# Side-chain swaps in an antibody Fv against a SPOR domain-containing protein

The target is a SPOR domain-containing protein from Comamonadaceae, and the sequence used here may represent just one domain of it.

Target sequence: MTSNANNHSIAIGKYLVSPFSRQLADGQYAASVSIRSGRGSASTDRVMRFKGSFFSENAAHLYAREQGLVWVSESRQPAASRMSLAC

The site combines a helix with the loop that precedes it, offering aromatic side chains, polar groups and exposed backbone. The binder is an antibody Fv, made of a heavy and a light variable domain.

Starting design: VH: DVKLVESGGGLVKPGGSLKLSCAASGFTISSYYMSWVRQTPEKRLEWVAIIFKLSGQKYYSDSVKGRFTISRDNAKNTLYLQMSSLKSEDTAMYYCTRIDLEPLEDKIKIYWGQGTSVTVSS VL: DIQMTQSPASLSASVGETVTITCRASGNANDDVAWYQQKQGKSPQLLVYNADSLADGVPSRFSGSGSGTQYSLKINSLQPEDFGSYYCQHFLLDRSTFGGGTKLEIK

Computed backbone of the complex, before any changes:
Amino acid sequence: MTSNANNHSIAIGKYLVSPFSRQLADGQYAASVSIRSGRGSASTDRVMRFKGSFFSENAAHLYAREQGLVWVSESRQPAASRMSLAC
Amino acid sequence: DVKLVESGGGLVKPGGSLKLSCAASGFTISSYYMSWVRQTPEKRLEWVAIIFKLSGQKYYSDSVKGRFTISRDNAKNTLYLQMSSLKSEDTAMYYCTRIDLEPLEDKIKIYWGQGTSVTVSS
Amino acid sequence: DIQMTQSPASLSASVGETVTITCRASGNANDDVAWYQQKQGKSPQLLVYNADSLADGVPSRFSGSGSGTQYSLKINSLQPEDFGSYYCQHFLLDRSTFGGGTKLEIK
Repeated sequence: MTSNANNHSIAIGKYLVSPFSRQLADGQYAASVSIRSGRGSASTDRVMRFKGSFFSENAAHLYAREQGLVWVSESRQPAASRMSLAC
Repeated sequence: DVKLVESGGGLVKPGGSLKLSCAASGFTISSYYMSWVRQTPEKRLEWVAIIFKLSGQKYYSDSVKGRFTISRDNAKNTLYLQMSSLKSEDTAMYYCTRIDLEPLEDKIKIYWGQGTSVTVSS
Repeated sequence: DIQMTQSPASLSASVGETVTITCRASGNANDDVAWYQQKQGKSPQLLVYNADSLADGVPSRFSGSGSGTQYSLKINSLQPEDFGSYYCQHFLLDRSTFGGGTKLEIK
């Protein structure tokens, strides 16, 4: 199955946030995001798969990108002080 | 404290226009998914529109697409619904909502205002 | 769009009884179903999301269940504060639809 990433990827500092979507059997879309950091053999890749569906592929990509950006923002803070960015 | 206060409702004739406001306090409006939901006199609930937090991308129900515009003014911390070409079926209580989607905890929270009433009548 | 057919439209029950409200989706809803309570004169409040996850602060006597096209909200040991209207919703962030509602009255 072909990935629909890279139209909405964004680099922030050492992180590359790449949203993905996958069309479900009923025509709705699931969303996930890849957050890669580092270079070469020292790179890491975190993948988050989101529960819930989207009517459009564009909404799935934008949601995934936005949640990836939230994760990057929170990763620059100590875990004990991490607050929902929704606040 | 999260608070949403809608205003701008009233009586308007078919074909007219009206702009609703939702003043937000306790949070920065551009950091959240914001939506409008309406409740008809028959007590049916209908989703109207949403604006995405970072991108500002907008989505509309088919019943209002092309006639209504959701927008926000980040400096005033206010969400808007510009309504045009109003029809009698647009008569409803209009609620502003904030939708929190917390992917790390897989939780949804929804905050509602008290609503503002719109009546479309000759 | 997925239409949500909610039943019953009204329901009378006594304090202490267990009631169940159902919603049928016109197609597979993928557990993207939420339930709301609306008390007289108030805005709706989220009870359940993702078909079976209880929202924060909601008493454990409420529960959601279902999959595919059939979903239910169950209220165990009905309390006086539970009367009001209940709505199901097919919830996609960029598009949603509500059921017609169920008015729950105390017998």

At the start, the heavy chain mainly faces the target helix, around Ala59, Leu62, Tyr63, Glu66 and Gln67. The light chain mainly faces the loop from Lys51 to Ser56.

Binder residues carry the prefix H: or L:, and target residues carry none. Numbering runs sequentially along each chain rather than following an antibody convention. All structures and binding effects here are computed predictions, not experimental measurements. Each variant is built on, and compared with, the current lead, meaning the best design so far.

## L:aspartate 32 to asparagine

This CDR-L1 swap ranks higher than the starting design. The aspartate rests against Gly52 and Ser53 and hydrogen bonds to the serine's backbone and side chain. The neutral asparagine keeps only the side-chain bond, and L:Asn50 loses touch with Lys51. These thinner contacts do not explain the gain, but the variant becomes the current lead.

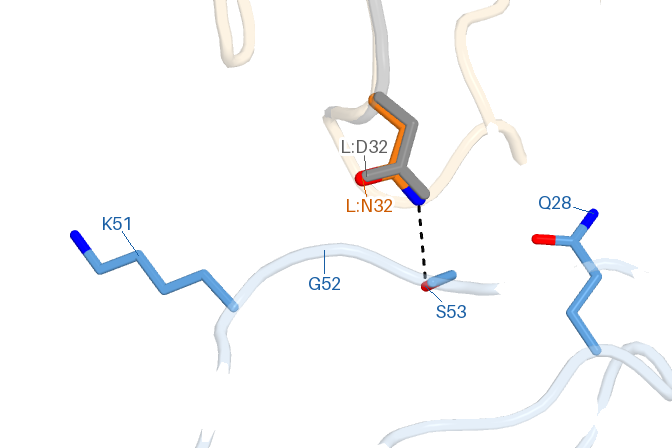
L:aspartate 32 to asparagine beside Lys51, Gly52 and Ser53, with the old side chain gray, the new one orange and target residues blue. The close-ups each come from a single predicted structure, whose polar contacts are dashed; some don't hold up in repeat predictions, and the text doesn't count them.

## H:serine 31 to alanine

Removing this CDR-H1 hydroxyl is predicted to be tolerated, with no real change in rank. Neither residue makes a lasting contact with the target, which probably explains the indifference. Elsewhere, H:Phe52 parts from Tyr63 and H:Ser55 loses its backbone hydrogen bond to Glu66. The swap is not kept.

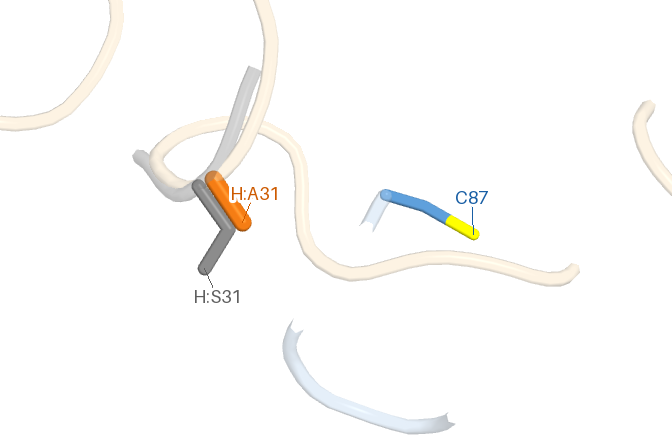
H:serine 31 to alanine, shown with Cys87.

## H:phenylalanine 52 to arginine

The predicted effect is strongly negative. In the current lead, this CDR-H2 ring lies against Ala59, Leu62, Tyr63 and Glu66 on the helix. The variant cannot be placed reliably, so its contacts are unknown. A flexible, charged arginine is probably a poor substitute on this largely nonpolar patch, even with Glu66 nearby. Phenylalanine stays.

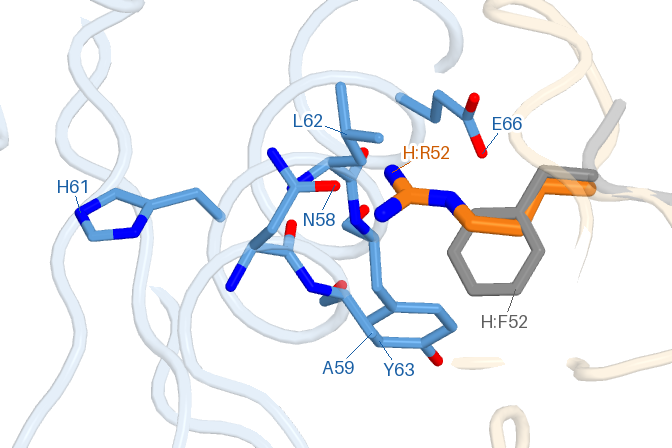
H:phenylalanine 52 to arginine, overlaid on the earlier pose near Ala59, Leu62, Tyr63 and Glu66.

## H:glutamine 57 to glutamate and H:leucine 104 to methionine

Together, these swaps rank about level with the current lead. H:Glu57 leans on Leu62 as the glutamine does, and H:Met104 in CDR-H3 preserves the leucine's contact with Met48. Each replacement is close in size to the original, which may be all these contacts require. Neither is carried forward.

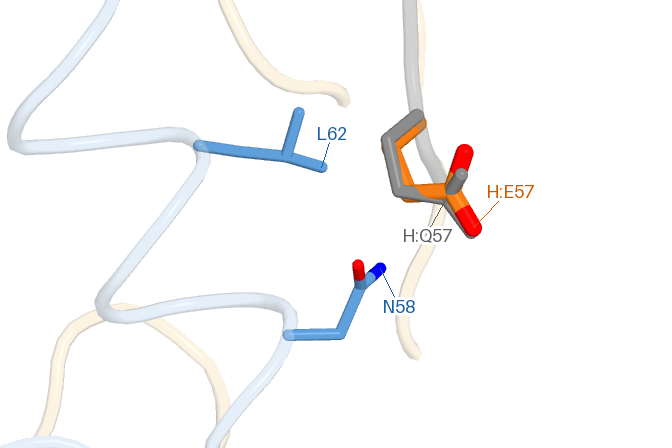
H:glutamine 57 to glutamate beside Asn58 and Leu62.

## H:phenylalanine 52 to tryptophan

With tryptophan here, the design ranks far lower. The larger ring still covers Ala59, Leu62 and Tyr63 and now reaches Phe54, but it leaves Glu66. H:Tyr33 and H:Lys53 also lose their hold on Glu66, while L:Asn28 picks up Asp26.

The extra bulk may unsettle the residues gathered around Glu66. Taken with the arginine result, this suggests that the position needs both the size and the nonpolar character of phenylalanine, which is retained.

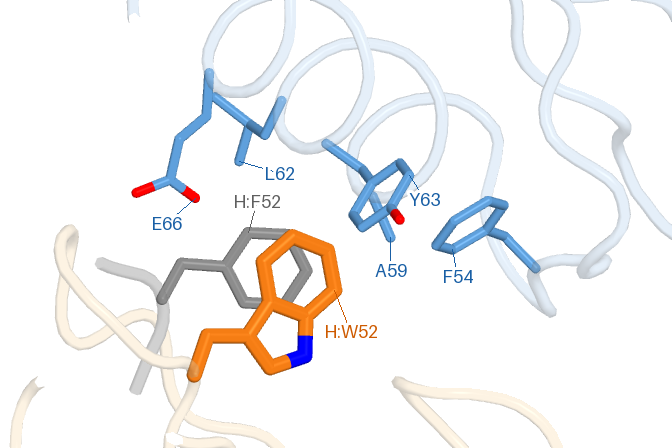
H:phenylalanine 52 to tryptophan among Phe54, Ala59, Leu62, Tyr63 and Glu66.

## L:aspartate 94 to lysine

This charge reversal in CDR-L3 has a roughly neutral predicted effect. The aspartate sits against Phe54, Phe55 and Ala59, hydrogen bonding to the backbone of Phe55 and Ser56 and to the Ser56 side chain. The lysine instead bonds to Gln67, with the binder in a different pose. The similar rank therefore does not show that lysine fits the original site. The current lead stands.

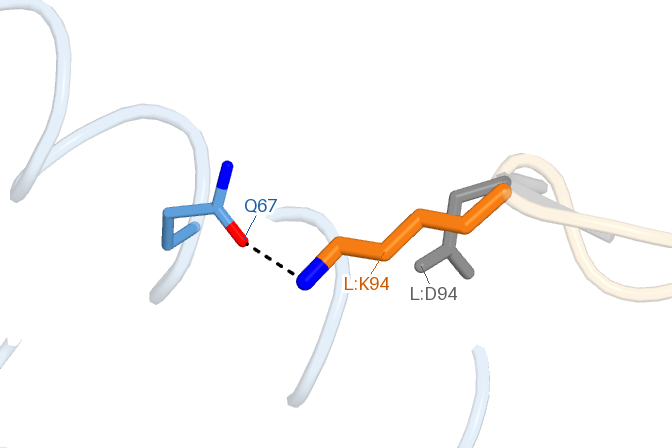
L:aspartate 94 to lysine near Gln67, with the earlier binder overlaid on the variant's pose.

## L:asparagine 50 to aspartate

Adding a negative charge to CDR-L2 is predicted to be advantageous. The asparagine has no stable target contact in the current lead, whereas the aspartate just grazes Lys51. In CDR-L1, L:Asn28 gains contact with Ala25 and a backbone hydrogen bond to Gln28, and L:Asn30 meets Leu24.

Attraction to the positive lysine could contribute, although the contact is marginal and the CDR-L1 changes may matter as much. This variant becomes the current lead.

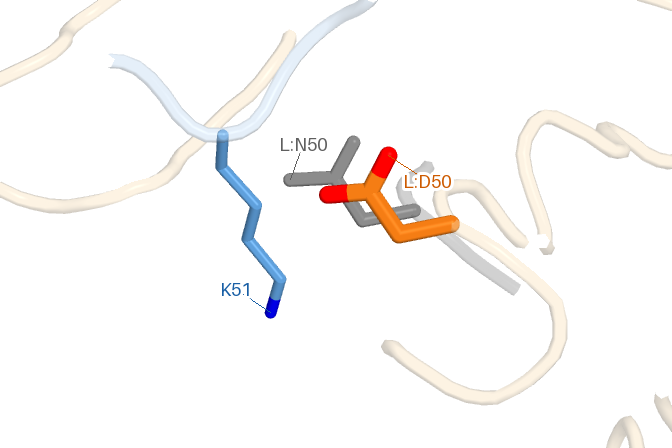
L:asparagine 50 to aspartate beside Lys51.

## H:leucine 101 to isoleucine and L:leucine 92 to serine

The predicted effect of this pair is positive. H:Ile101 keeps the leucine's contact with Tyr63 and adds a hydrogen bond from its own backbone to Gln67. L:Ser92 gives up the leucine's packing against Gln28, Ser53 and Phe54, stays on Phe55, and hydrogen bonds to the Ser53 backbone.

Further along CDR-H3, H:Pro103 gains Val70, and H:Leu104 gains Met48 and Trp71. In exchange, H:Tyr33 loses its packing against Glu66 and its bond to Gln67, and H:Phe52 leaves Tyr63.

A small hydroxyl side chain may suit the exposed loop backbone, and the branching of isoleucine may reposition CDR-H3, but their contributions cannot be separated. Both enter the current lead.

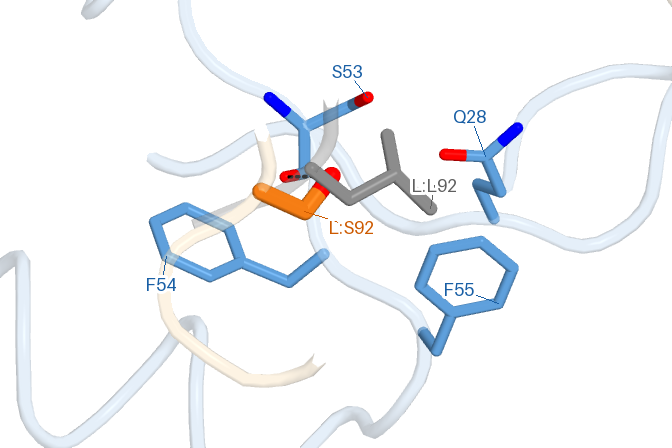
L:leucine 92 to serine with Gln28, Ser53, Phe54 and Phe55.

## L:asparagine 32 to aspartate

Restoring the starting residue leaves the rank essentially unchanged. Both side chains touch Gly52 and bond to Ser53, and aspartate adds back the bond to the serine's backbone. H:Tyr33 regains packing against Glu66, while L:Ile2 slips off Phe55. The earlier advantage of asparagine does not reappear, so it may depend on the surrounding sequence. L:Asn32 stays.

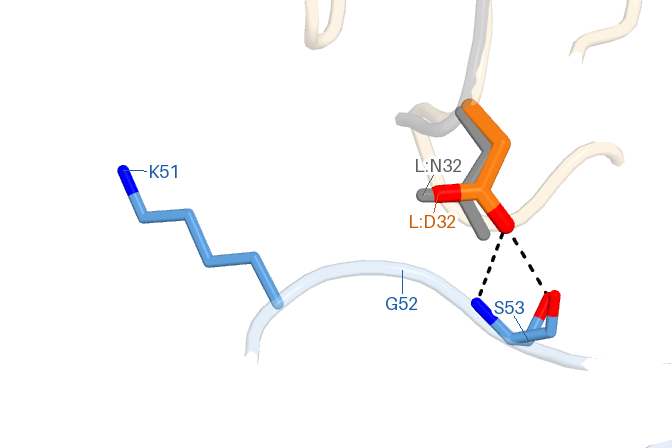
L:asparagine 32 to aspartate near Lys51, Gly52 and Ser53.

## L:arginine 95 to lysine

This swap is predicted to be tolerated, without benefit. Either residue lies against Phe55, suggesting that both long, positive side chains suit the ring. New contacts from H:Phe52 to Tyr63 and from H:Ser55 to Leu62 do not lift the rank, and arginine remains.

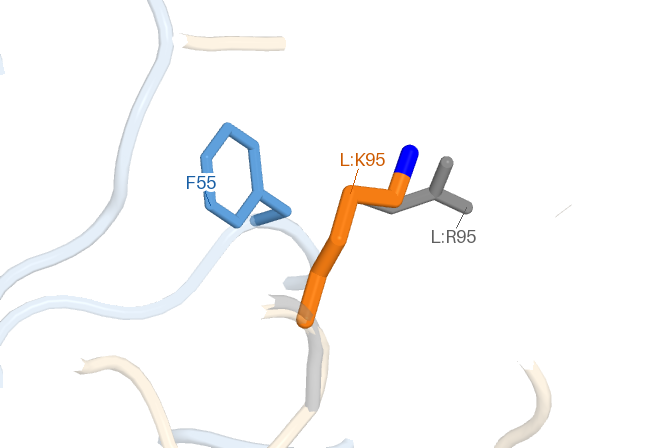
L:arginine 95 to lysine beside Phe55.

## H:tyrosine 59 to tryptophan

The variant ranks alongside the current lead. Tryptophan keeps tyrosine's packing against Ala59 but loses the hydrogen bond to that residue's backbone. Nearby, H:Tyr33, H:Phe52 and H:Ser55 gain packing against Glu66, Tyr63 and Leu62, respectively. The lost bond may be dispensable, or these gains may offset it. Tyrosine is kept.

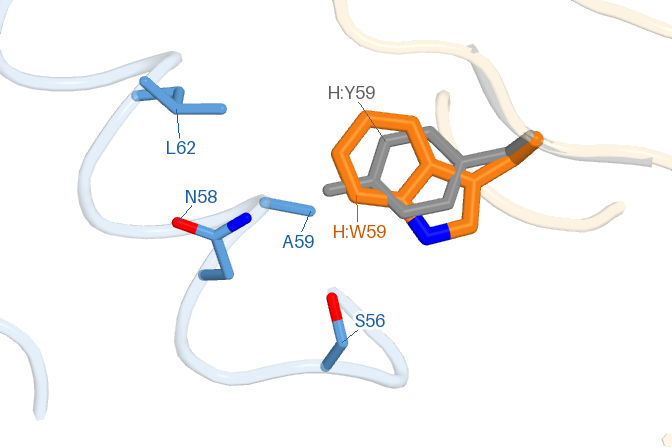
H:tyrosine 59 to tryptophan with Ser56, Asn58, Ala59 and Leu62.

## L:aspartate 94 to threonine

Threonine is predicted to be severely damaging. No dependable pose emerges to compare with aspartate's hydrogen bonds to Phe55 and Ser56. A carboxylate can accept bonds from backbone amides and a serine hydroxyl at once, an arrangement that neutral, branched threonine probably cannot reproduce. Lysine does not reproduce it either, holding its rank only in another pose. Aspartate remains.

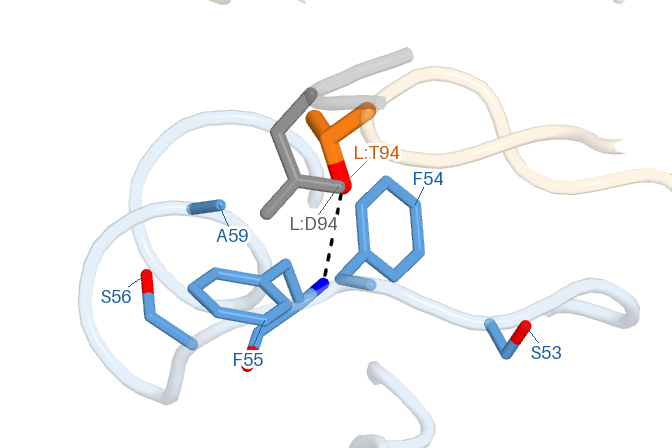
L:aspartate 94 to threonine near Phe54, Phe55, Ser56 and Ala59.

## L:aspartate 50 to asparagine

The predicted effect of this reversal is negligible. Aspartate now rests against Lys51, whereas asparagine only brushes it, and H:Tyr33 recovers its packing against Glu66. Charge pairing with Lys51 thus appears unnecessary in this background, despite the earlier gain. The current lead keeps L:Asp50.

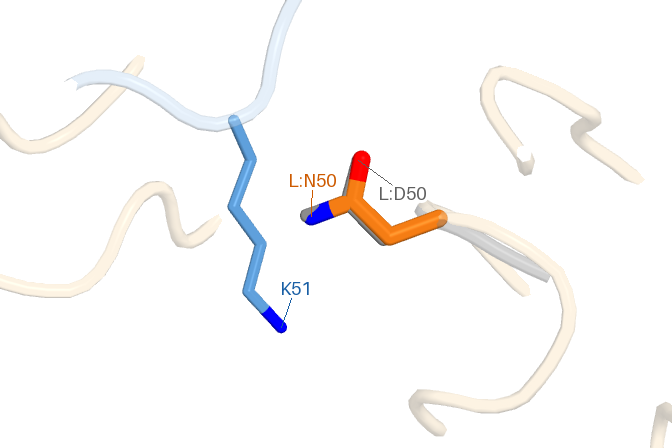
L:aspartate 50 to asparagine beside Lys51.

## H:leucine 104 to tryptophan

Enlarging this CDR-H3 residue makes little difference to the rank. Tryptophan retains Met48 and Trp71 and extends to Val33 and Phe50. H:Pro103 trades Val70 for Phe50, H:Tyr33 settles against Glu66, and H:Tyr59 bonds to Asn58. However, H:Ser55 loses its backbone bond to Glu66, and H:Asp106 its packing against Lys51.

This nonpolar patch seems roomy enough for leucine, methionine or tryptophan without rewarding extra size. The swap is not adopted.

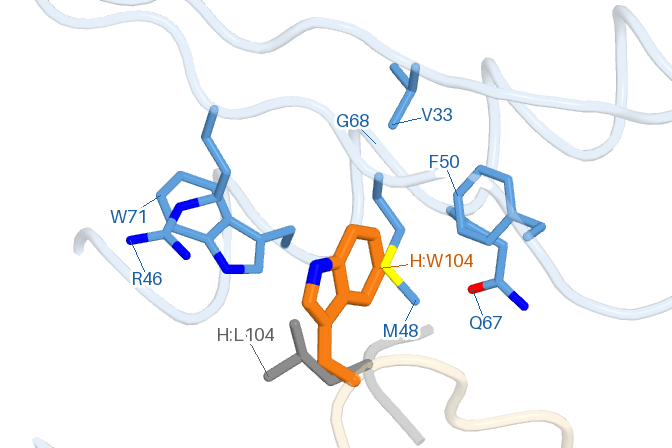
H:leucine 104 to tryptophan among Val33, Met48, Phe50 and Trp71.

## H:aspartate 106 to serine

Serine is predicted to be tolerated, ranking about the same. It still touches Lys51 but lacks aspartate's hydrogen bond to the lysine's backbone. H:Tyr33 gains packing against Glu66, and L:Ile2 loses Phe55. Neither the charge nor the bond looks essential here, and the current lead is unchanged.

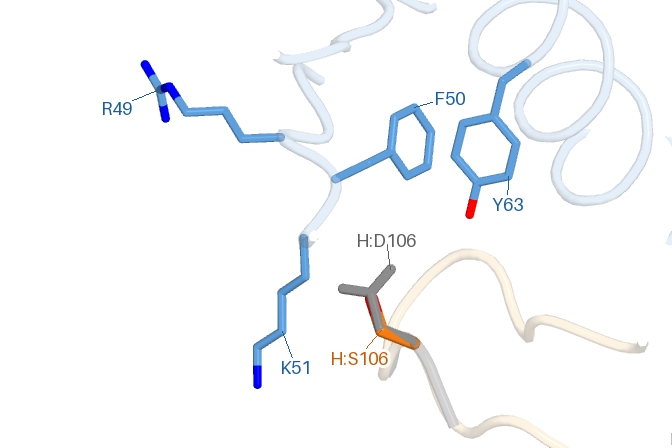
H:aspartate 106 to serine near Arg49, Phe50, Lys51 and Tyr63.

## L:aspartate 94 to methionine and L:arginine 95 to methionine

This double swap ranks far lower. In the current lead both residues touch Phe55, and L:Asp94 hydrogen bonds to the loop, but the variant has no trustworthy placement. Losing the carboxylate is a plausible cause, given the threonine result, though a cost from replacing L:Arg95 cannot be excluded. Neither swap is kept.

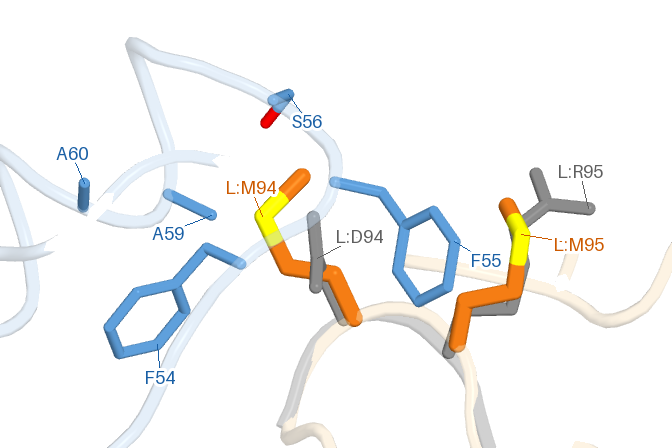
L:aspartate 94 to methionine and L:arginine 95 to methionine, overlaid on the earlier pose near Phe54, Phe55, Ser56 and Ala59.

## The final design

The best design overall carries L:aspartate 32 to asparagine, L:asparagine 50 to aspartate, L:leucine 92 to serine and H:leucine 101 to isoleucine. It ranks far higher than the start, and its interface is predicted with confidence.

Final design: VH: DVKLVESGGGLVKPGGSLKLSCAASGFTISSYYMSWVRQTPEKRLEWVAIIFKLSGQKYYSDSVKGRFTISRDNAKNTLYLQMSSLKSEDTAMYYCTRIDIEPLEDKIKIYWGQGTSVTVSS VL: DIQMTQSPASLSASVGETVTITCRASGNANDNVAWYQQKQGKSPQLLVYDADSLADGVPSRFSGSGSGTQYSLKINSLQPEDFGSYYCQHFSLDRSTFGGGTKLEIK

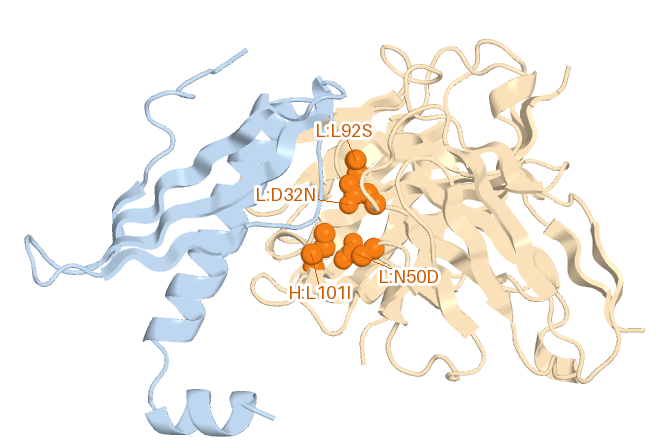
The whole final complex, with the target pale blue, the binder pale orange and the side chains that differ from the start as orange spheres.

## What this target wants from a binder

On the helix, the predictions favor a moderately sized nonpolar ring, H:Phe52, against Ala59 and Leu62. Around it, H:Tyr33 and H:Ser55 offer hydrogen bonds to Glu66. On the loop, they favor the short carboxylate of L:Asp94, bonded to Phe55 and Ser56. Beside it, L:Leu93 covers Phe54 and Tyr63, and either L:Arg95 or a lysine lies against Phe55.

The predictions also favor branched, nonpolar H:Ile101 together with small, polar L:Ser92, although the evidence supports them only as a pair. L:Asn32 and L:Asp50 are softer preferences, since each can later be reversed with little effect. H:Gln57, H:Tyr59, H:Leu104 and H:Asp106 accept the alternatives tried, without gain.

The changes to avoid, according to the predictions, are a positive charge or extra bulk in place of H:Phe52 and, if this pose is to be preserved, loss of the L:Asp94 carboxylate.